The starting design was a 124-residue nanobody set against a helical surface of the flagellar protein FliJ from Buchnera aphidicola subsp. Acyrthosiphon pisum.

Target sequence: MKHKTFSLLEKIEKKKIEKETIKIKNIYLHKKKHIKQLKLLSGYQQEYLRKIHDKLILGVSVHQWQNYNSFISVLEVIIQDNINTIKKDEKIIQESFKIWSKNQIQGNIWKHLNMIHKRKILRIKKIKDAIINDSHIQLKFFKKV

Starting nanobody: EVQLVESGGGVVQPGRSLRLSCAASGFTISDNYMHWVRQAPGKGLEWIGYIRYGGTSVYNPSLKSLVTISRDDSTNTLYLQMNSLRAEDTAIYYCAKDEGGLALGFNPDGLAYWGKGTLVTVSS

Predicted structure:
């Protein structure tokens, strides 16, 4: 294959690696945001449960009990959605890392083949230059004689 | 500037369905948590649910079978579909944008931008 072909394939693979790196970074930042949100929501839940526990010891109305259960139910579904989002991000990161690794391996192959091709071109040039030089020396010698 | 304008309210007979709209400007609804909340006469705020980036909807468990939240990204409009309406569903319905705290009534700063609301009256 021509030198330009291997160099182009190497460039294409480098771009694929760059794209996947950015994707992994963005998903990691997204996951980090949701971990922060989960900590906040869990803190709200703990504080609310403590306050209601204190009120339940003193007695509550049926209306108060219904409001308590409704709010806890809302908080639980939001917390679960946040947990599910974090798990989804983890799975995508793992899958994207596998793709990134494949692109690295393929890029290394093209880089190696490009180096081999460049060495062949340089060797051919050295042989051609040596032949030209030998011809000039022989011509000079023949003319003296 | 962030603005939210609800519409579609009115008087509706029990058992009927109604769809409310919320036109948003100054931000992209698909990048945010968008909420529906309602307030019945003389009562506190009741969270209905949200829709968030990626299209996931989460609902108050007590209302889950009765409501659907959707959005149209091309018109930047949020919707609330309500089915099998009853007199107890009479309320002012608000849409709201979450400022990153996932407002639940614990933090009064949690839902920073609210519409003016649209009144739904369920009466025969």
């Amino acid at each position: 294959m021509k030198h330009k072909t291997f160099s182009l394939l190497e460039k294409i693979e480098k771009k694929k690696i760059e794209k996947e790196t950015i994707k992994i970074k963005n998903i990691y930042l997204h996951k980090k945001k949701h971990i922060k949100q989960l900590k906040l929501l869990s803190g709200y839940q703990q504080e609310y449960l403590r306050k209601i526990h204190d009120k339940l010891i003193l007695g509550v109305s049926v209306h108060q009990w219904q409001n308590y259960n409704s709010f806890i139910s809302v908080l639980e579904v939001i917390i679960q959605d946040n947990i599910n989002t974090i798990k989804k991000d983890e799975k995508i990161i793992q899958e994207s890392f596998k793709i990134w690794s494949k692109n690295q391996i393929q890029g290394n192959i093209w880089k190696h083949l490009n180096m081999i091709h460049k060495r062949k071109i340089l060797r051919i040039k050295k042989i051609k230059d040596a032949i030209i030089n030998d011809s000039h020396i022989q011509l000079k010698f023949f003319k003296k004689v | 500037e962030v603005q939210l304008v609800e519409s579609g309210g009115g008087v509706v007979q029990p058992g009927r369905s109604l769809r409310l709209s919320c036109a948003a400007s100054g931000f992209t609804i698909s990048d945010n948590y968008m909420h529906w909340v309602r307030q019945a006469p003389g009562k506190g705020l009741e969270w209905i649910g949200y829709i968030r980036y990626g299209g996931t909807s989460v609902y108050n468990p007590s209302l889950k079978s009765l409501v659907t939240i959707s959005r149209d990204d091309s018109t930047n409009t949020l919707y609330l579909q309500m089915n099998s309406l009853r007199a107890e569903d009479t309320a002012i319905y608000y849409c709201a944008k979450d400022e990153g705290g996932l407002a639940l009534g614990f933090n009064p700063d949690g839902l920073a931008y609210w519409g003016k609301g649209t009144l739904v009256t369920v009466s025969s």

All structures were computed, so every effect on binding is a prediction rather than a measurement. Numbering runs sequentially along each chain, and residues belong to the nanobody unless marked as the target's.

In the framework, Trp47 lay against target Val74 and Ile78, Asn60 against target Val74, and Pro61 against target Ser73, Val74 and Val77. CDR2 gathered around target Asp81, with a hydrogen bond from Tyr50, a salt bridge from Arg52 and packing from Val58. Arg52 also hydrogen-bonded to target Thr85, and Tyr53 to target His30 and His34. In CDR3, Leu102 met target Leu41, while Leu104 and Phe106 met target Phe71. Each step began from the best design so far, called the baseline.

## Step 1: Thr56→Ser

Thr56→Ser was predicted to impair binding severely. This CDR2 threonine had only grazed target Asp81, yet with serine the nanobody could not be placed reliably. So light a contact did not explain the cost of losing a methyl group.

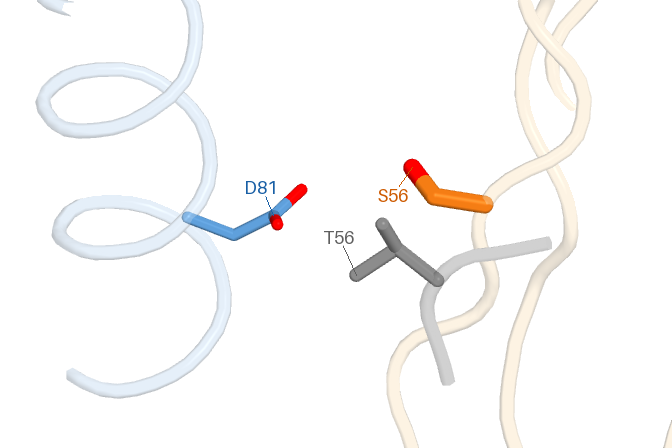
Thr56→Ser beside target Asp81, with the old side chain gray, the new one orange and the target blue. These views use one predicted model apiece and draw its polar contacts as dashes; the text follows the consensus of the predictions, so the two can differ.

## Step 2: Asn32→Tyr

With Asn32→Tyr in CDR1, predicted binding was greatly reduced. The asparagine had no lasting contact with the target, and the variant had no convincing binding position. The larger ring may have disturbed the loop.

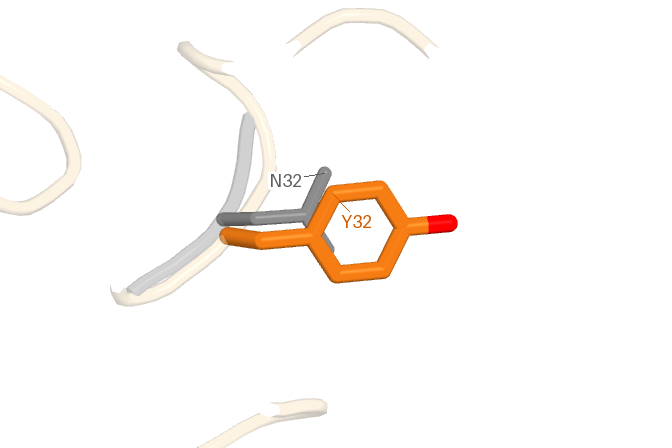
Asn32→Tyr, with the old binder overlaid on the new pose and no target residue nearby.

## Step 3: Asp31→Glu + Gly101→Leu

The predicted effect of Asp31→Glu + Gly101→Leu was strongly negative. Neither the CDR1 aspartate nor the CDR3 glycine had steadily touched the target, but the arrangement of the complex became uncertain. This step could not separate the longer acid from the added leucine.

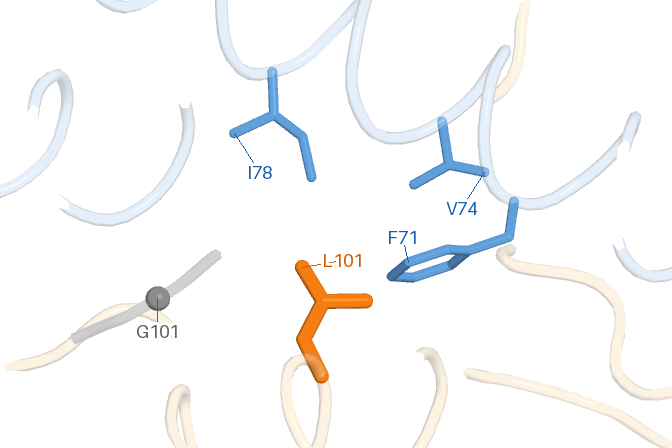
Gly101→Leu near target Phe71, Val74 and Ile78, with the old binder overlaid on the new pose.

## Step 4: Gly101→Leu

Gly101→Leu alone was predicted to be very harmful. It sufficed to unsettle the modelled complex without the change at position 31. Glycine permits backbone angles that leucine disfavors, so CDR3 may have needed its flexibility or small size.

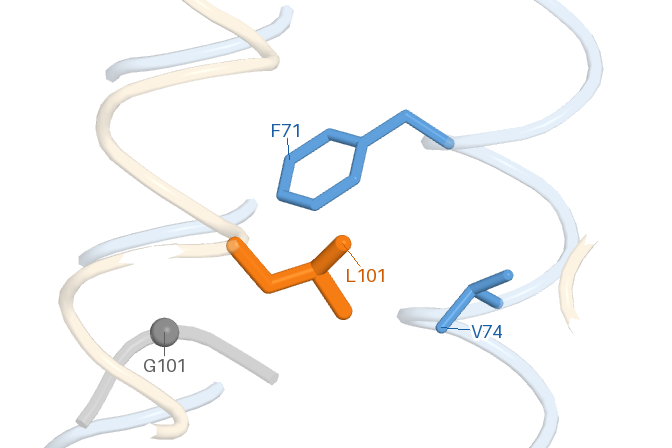
Gly101→Leu near target Phe71 and Val74, with the old binder overlaid on the new pose.

## Step 5: Arg52→Phe + Leu102→Val

After Arg52→Phe + Leu102→Val, predicted affinity decreased sharply, and no dependable pose emerged. Phenylalanine could not reproduce arginine's salt bridge to target Asp81 or its hydrogen bond to target Thr85, and valine offered less reach toward target Leu41. Either loss could have mattered.

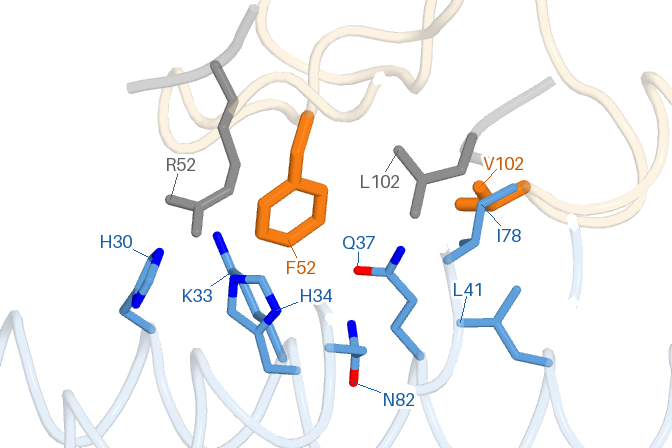
Arg52→Phe + Leu102→Val among target residues including His34, Gln37, Leu41 and Ile78.

## Step 6: Leu102→Phe + Phe106→Trp

Leu102→Phe + Phe106→Trp was predicted to impair binding greatly. The original CDR3 residues had rested on target Leu41 and Phe71, respectively, whereas the variant found no clear seat. Both replacements were hydrophobic, which suggested a problem of size or shape.

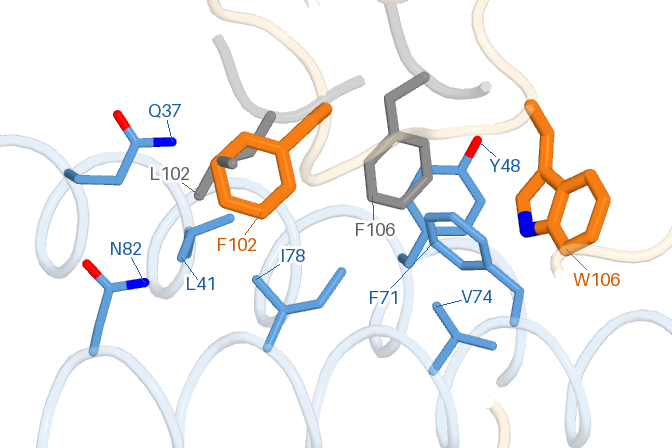
Leu102→Phe + Phe106→Trp among target residues including Leu41, Phe71, Val74 and Ile78.

## Step 7: Thr56→Tyr + Leu104→Phe

For Thr56→Tyr + Leu104→Phe, the predicted effect was strongly negative. Aromatic rings replaced a small residue at the edge of target Asp81 and a leucine against target Phe71. Crowding was possible at either site, but the new complex was too uncertain to show it.

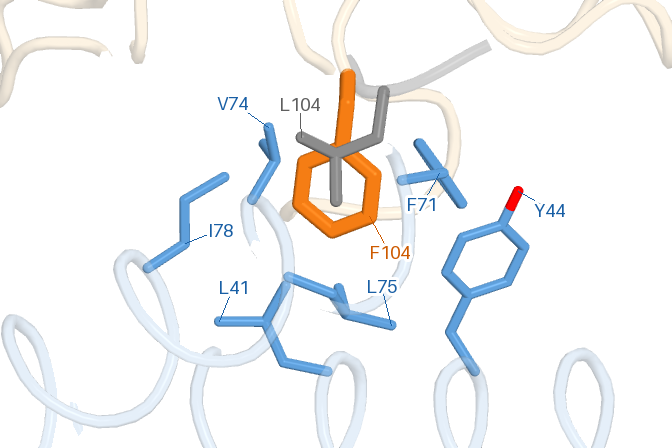
Leu104→Phe among target Leu41, Tyr44, Phe71, Val74, Leu75 and Ile78.

## Step 8: Tyr53→Asn + Phe106→Tyr

With Tyr53→Asn + Phe106→Tyr, predicted binding was greatly reduced, so the starting design remained the baseline. One change shortened the side chain that had reached target His30 and His34, and the other added a polar hydroxyl to the ring against target Phe71. Neither could be singled out, and the resulting pose was unreliable.

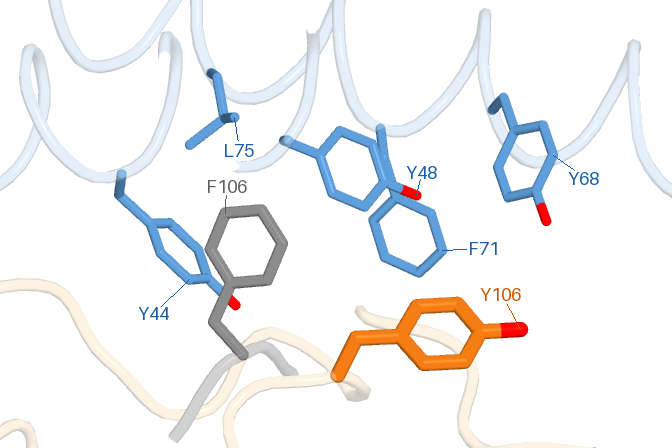
Phe106→Tyr among target Tyr44, Tyr48, Tyr68, Phe71 and Leu75.

## Step 9: Asn107→Leu + Ala112→Pro

Asn107→Leu + Ala112→Pro was predicted to improve binding, and both CDR3 changes entered the baseline. Asn107 had made no stable contact, whereas leucine packed against target Tyr44 and Phe71, aromatic partners well suited to a nonpolar side chain. Hydrogen bonds also appeared from Tyr33 to target His34 and from the Ala103 backbone to target Gln37. Position 112 had no steady contact before or after, though proline may have stiffened the loop.

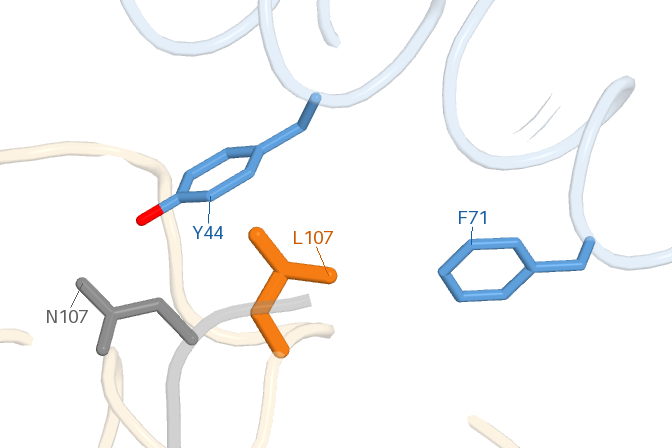
Asn107→Leu beside target Tyr44 and Phe71, with the old binder overlaid on the new pose.

## Step 10: Asp109→Glu

Asp109→Glu left predicted binding essentially unchanged and was not kept. Neither acid engaged the target from this CDR3 position. Leu102 traded packing against target Gln37 for a backbone hydrogen bond to it and reached target Ile78 and Asn82. Meanwhile Ala103 lost its bond to target Gln37 and Phe106 left target Val74, so gains and losses may have cancelled.

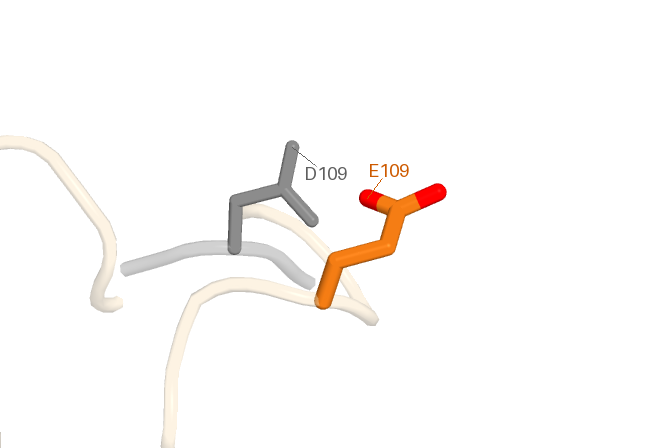
Asp109→Glu, with no target residue close enough to draw.

## Step 11: Asp109→Glu + Gly110→Asn

With Asp109→Glu + Gly110→Asn, predicted affinity increased slightly, and both were carried forward. Since glutamate alone had been neutral, the gain probably came from Asn110 or the combination. The contacts did not explain it: neither position held the target, Tyr33 lost its bond to target His34, and Leu102 lost contact with target Gln37.

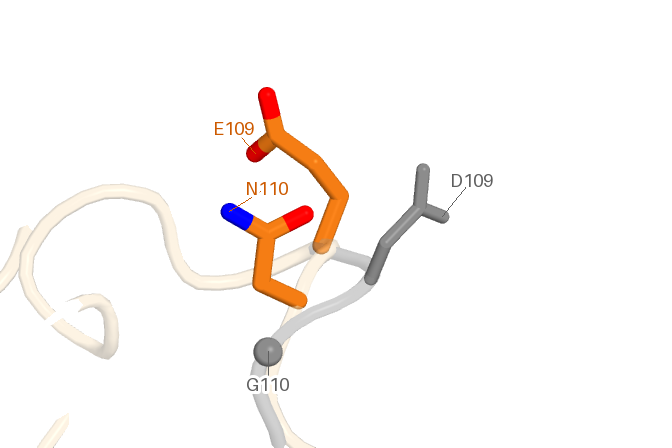
Asp109→Glu + Gly110→Asn, with the old binder overlaid on the new pose and no target residue nearby.

## Step 12: Leu107→Asn

The reversal Leu107→Asn was predicted to be harmful, so leucine stayed. Asparagine gave up the contact with target Phe71, Phe106 lost target Leu75 and Ile78, and Tyr53 stopped packing against target His30. New packing by Leu102 and Leu104 apparently did not compensate. Because Pro112 remained, this step isolated a contribution from Leu107, plausibly the burial of nonpolar surface.

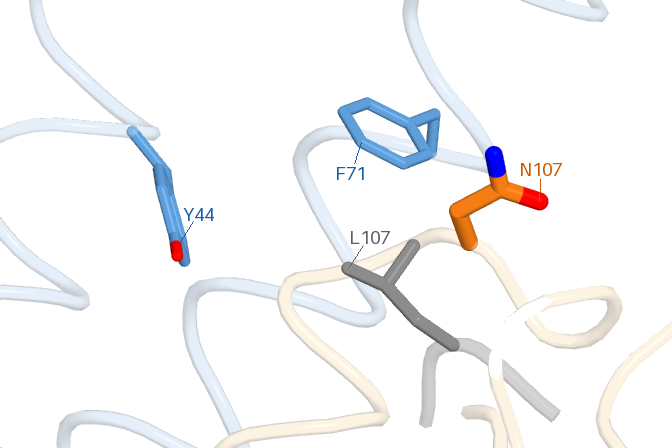
Leu107→Asn beside target Tyr44 and Phe71.

## Step 13: Arg52→Asn + Val58→Ile

The predicted effect of Arg52→Asn + Val58→Ile was slightly negative, and the pair was dropped. Asparagine hydrogen-bonded to target Asp81 but lacked the salt bridge and the bond to target Thr85. Isoleucine kept valine's contacts with target Val77 and Asp81. Some framework packing was lost, while Tyr33 and Tyr50 gained contacts. Keeping a polar partner for the acid may explain why this step cost less than the one containing Phe52, although the baseline and accompanying change differed.

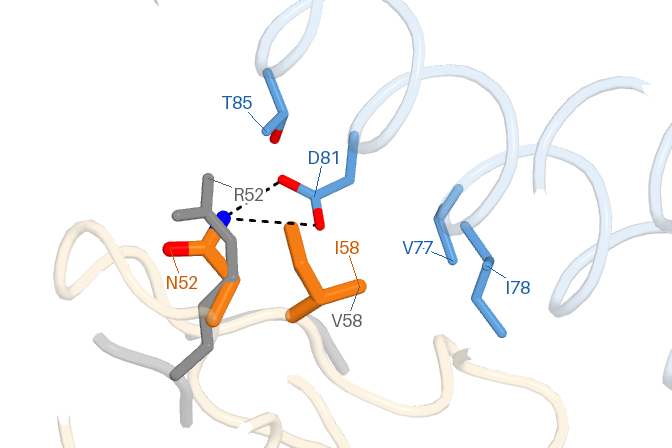
Arg52→Asn + Val58→Ile beside target Val77, Ile78, Asp81 and Thr85.

## Step 14: Tyr53→Phe

Tyr53→Phe was predicted to be harmless but offered no gain, so the baseline stood. Removing the hydroxyl ended the hydrogen bond to target His30, while the ring lay against target His30, His34 and Thr85, and Tyr33 regained its bond to target His34. The hydroxyl therefore seemed dispensable.

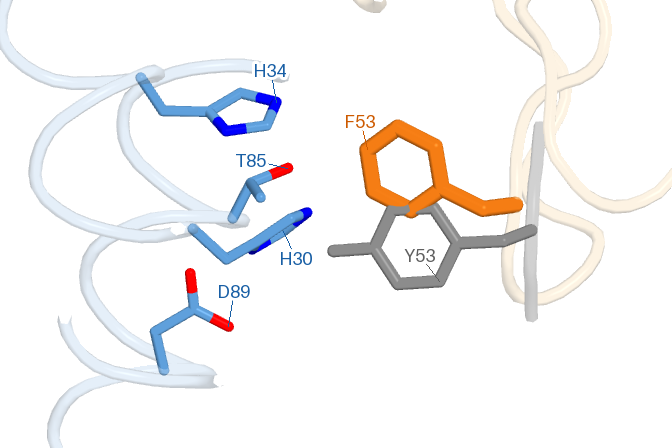
Tyr53→Phe among target His30, His34, Thr85 and Asp89.

## Step 15: Tyr59→Ile

With Tyr59→Ile in CDR2, predicted binding was slightly improved, and isoleucine joined the baseline. Both residues merely brushed target Val77, so the contacts gave no reason for the gain.

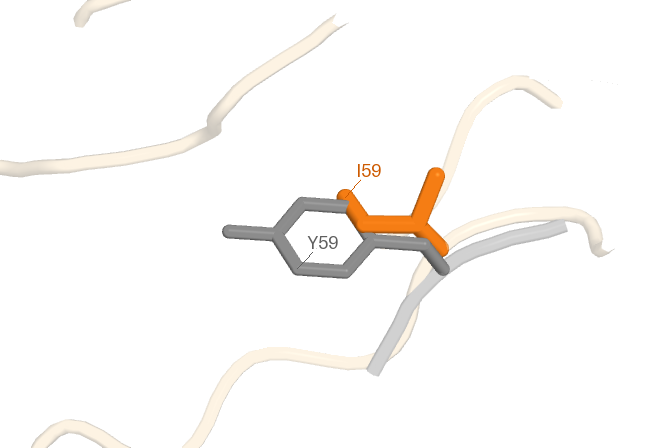
Tyr59→Ile, with no target residue close enough to draw.

## Step 16: Ala103→Tyr + Leu104→His

Ala103→Tyr + Leu104→His was predicted to impair binding and was not retained. Tyrosine preserved the backbone hydrogen bond to target Gln37 and reached target Ile78, and Leu107 gained target Tyr44. However, histidine lost leucine's contact with target Leu40, and Phe106 parted from target Val74 and Ile78. The more polar histidine may have suited this patch poorly, or the bulky tyrosine may have displaced Phe106.

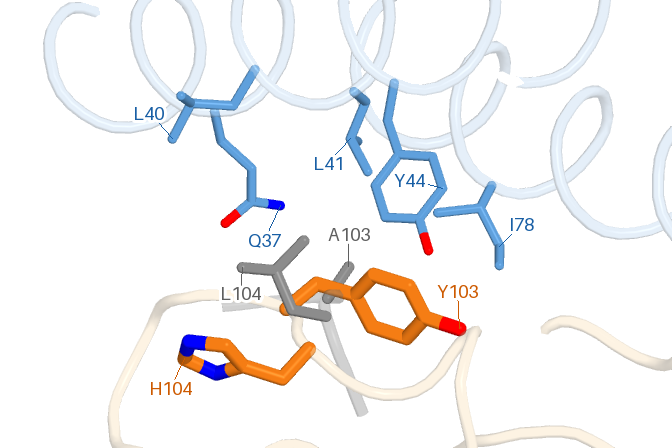
Ala103→Tyr + Leu104→His among target Gln37, Leu40, Leu41, Tyr44 and Ile78.

## Step 17: Ile59→Phe

After Ile59→Phe, predicted affinity decreased slightly, and isoleucine stayed. Phenylalanine likewise only skimmed target Val77, and new contacts from Tyr33, Tyr53 and Leu102 did not explain the decline. Both aromatic residues had trailed isoleucine, suggesting a mild preference for a smaller, branched side chain.

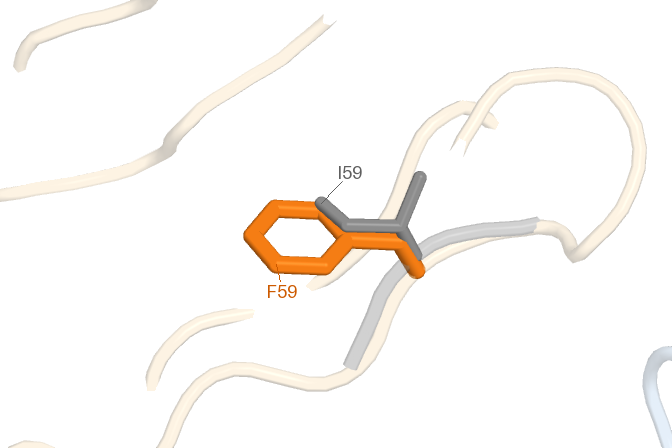
Ile59→Phe, with no target residue close enough to draw.

## What this target favored

The best design came from step 15 and carried Tyr59→Ile + Asn107→Leu + Asp109→Glu + Gly110→Asn + Ala112→Pro. Its predicted binding was greatly improved over the start, although confidence in the modelled interface was moderate.

Final nanobody: EVQLVESGGGVVQPGRSLRLSCAASGFTISDNYMHWVRQAPGKGLEWIGYIRYGGTSVINPSLKSLVTISRDDSTNTLYLQMNSLRAEDTAIYYCAKDEGGLALGFLPENLPYWGKGTLVTVSS

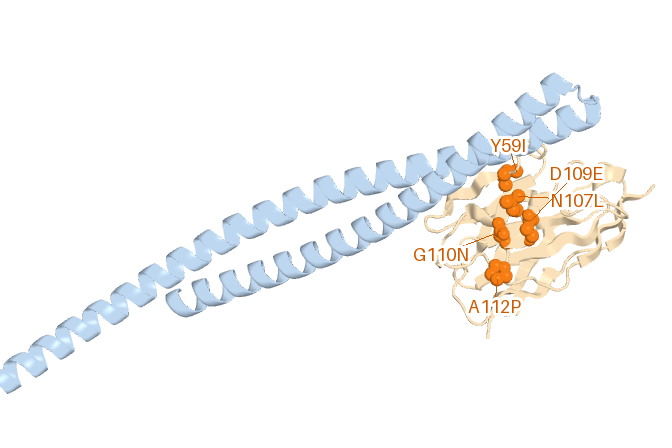
The final complex, with the target pale blue, the nanobody pale orange and the changed side chains as orange spheres.

The predictions favored a hydrophobic CDR3 face, with Phe106 against target Leu41, Phe71, Val74, Leu75 and Ile78, Leu104 against target Leu40, and Leu107 against target Phe71. Of these, Leu107 had the most direct support. The backbones of Gly100 and Ala103 added hydrogen bonds to target Lys33 and Gln37, respectively. Trp47, Val58, Asn60 and Pro61 covered the nonpolar strip of target Val74, Val77 and Ile78, while target Asp81 was matched by a hydrogen-bond donor at Tyr50 and a positive charge at Arg52. Either tyrosine or phenylalanine served at position 53.

The predictions argued directly against serine at 56, tyrosine at 32, leucine at 101 and asparagine at 107. Less directly, because the changes came in pairs, they favored keeping the charge at 52 and avoiding bulkier or more polar replacements for Leu104 and Phe106.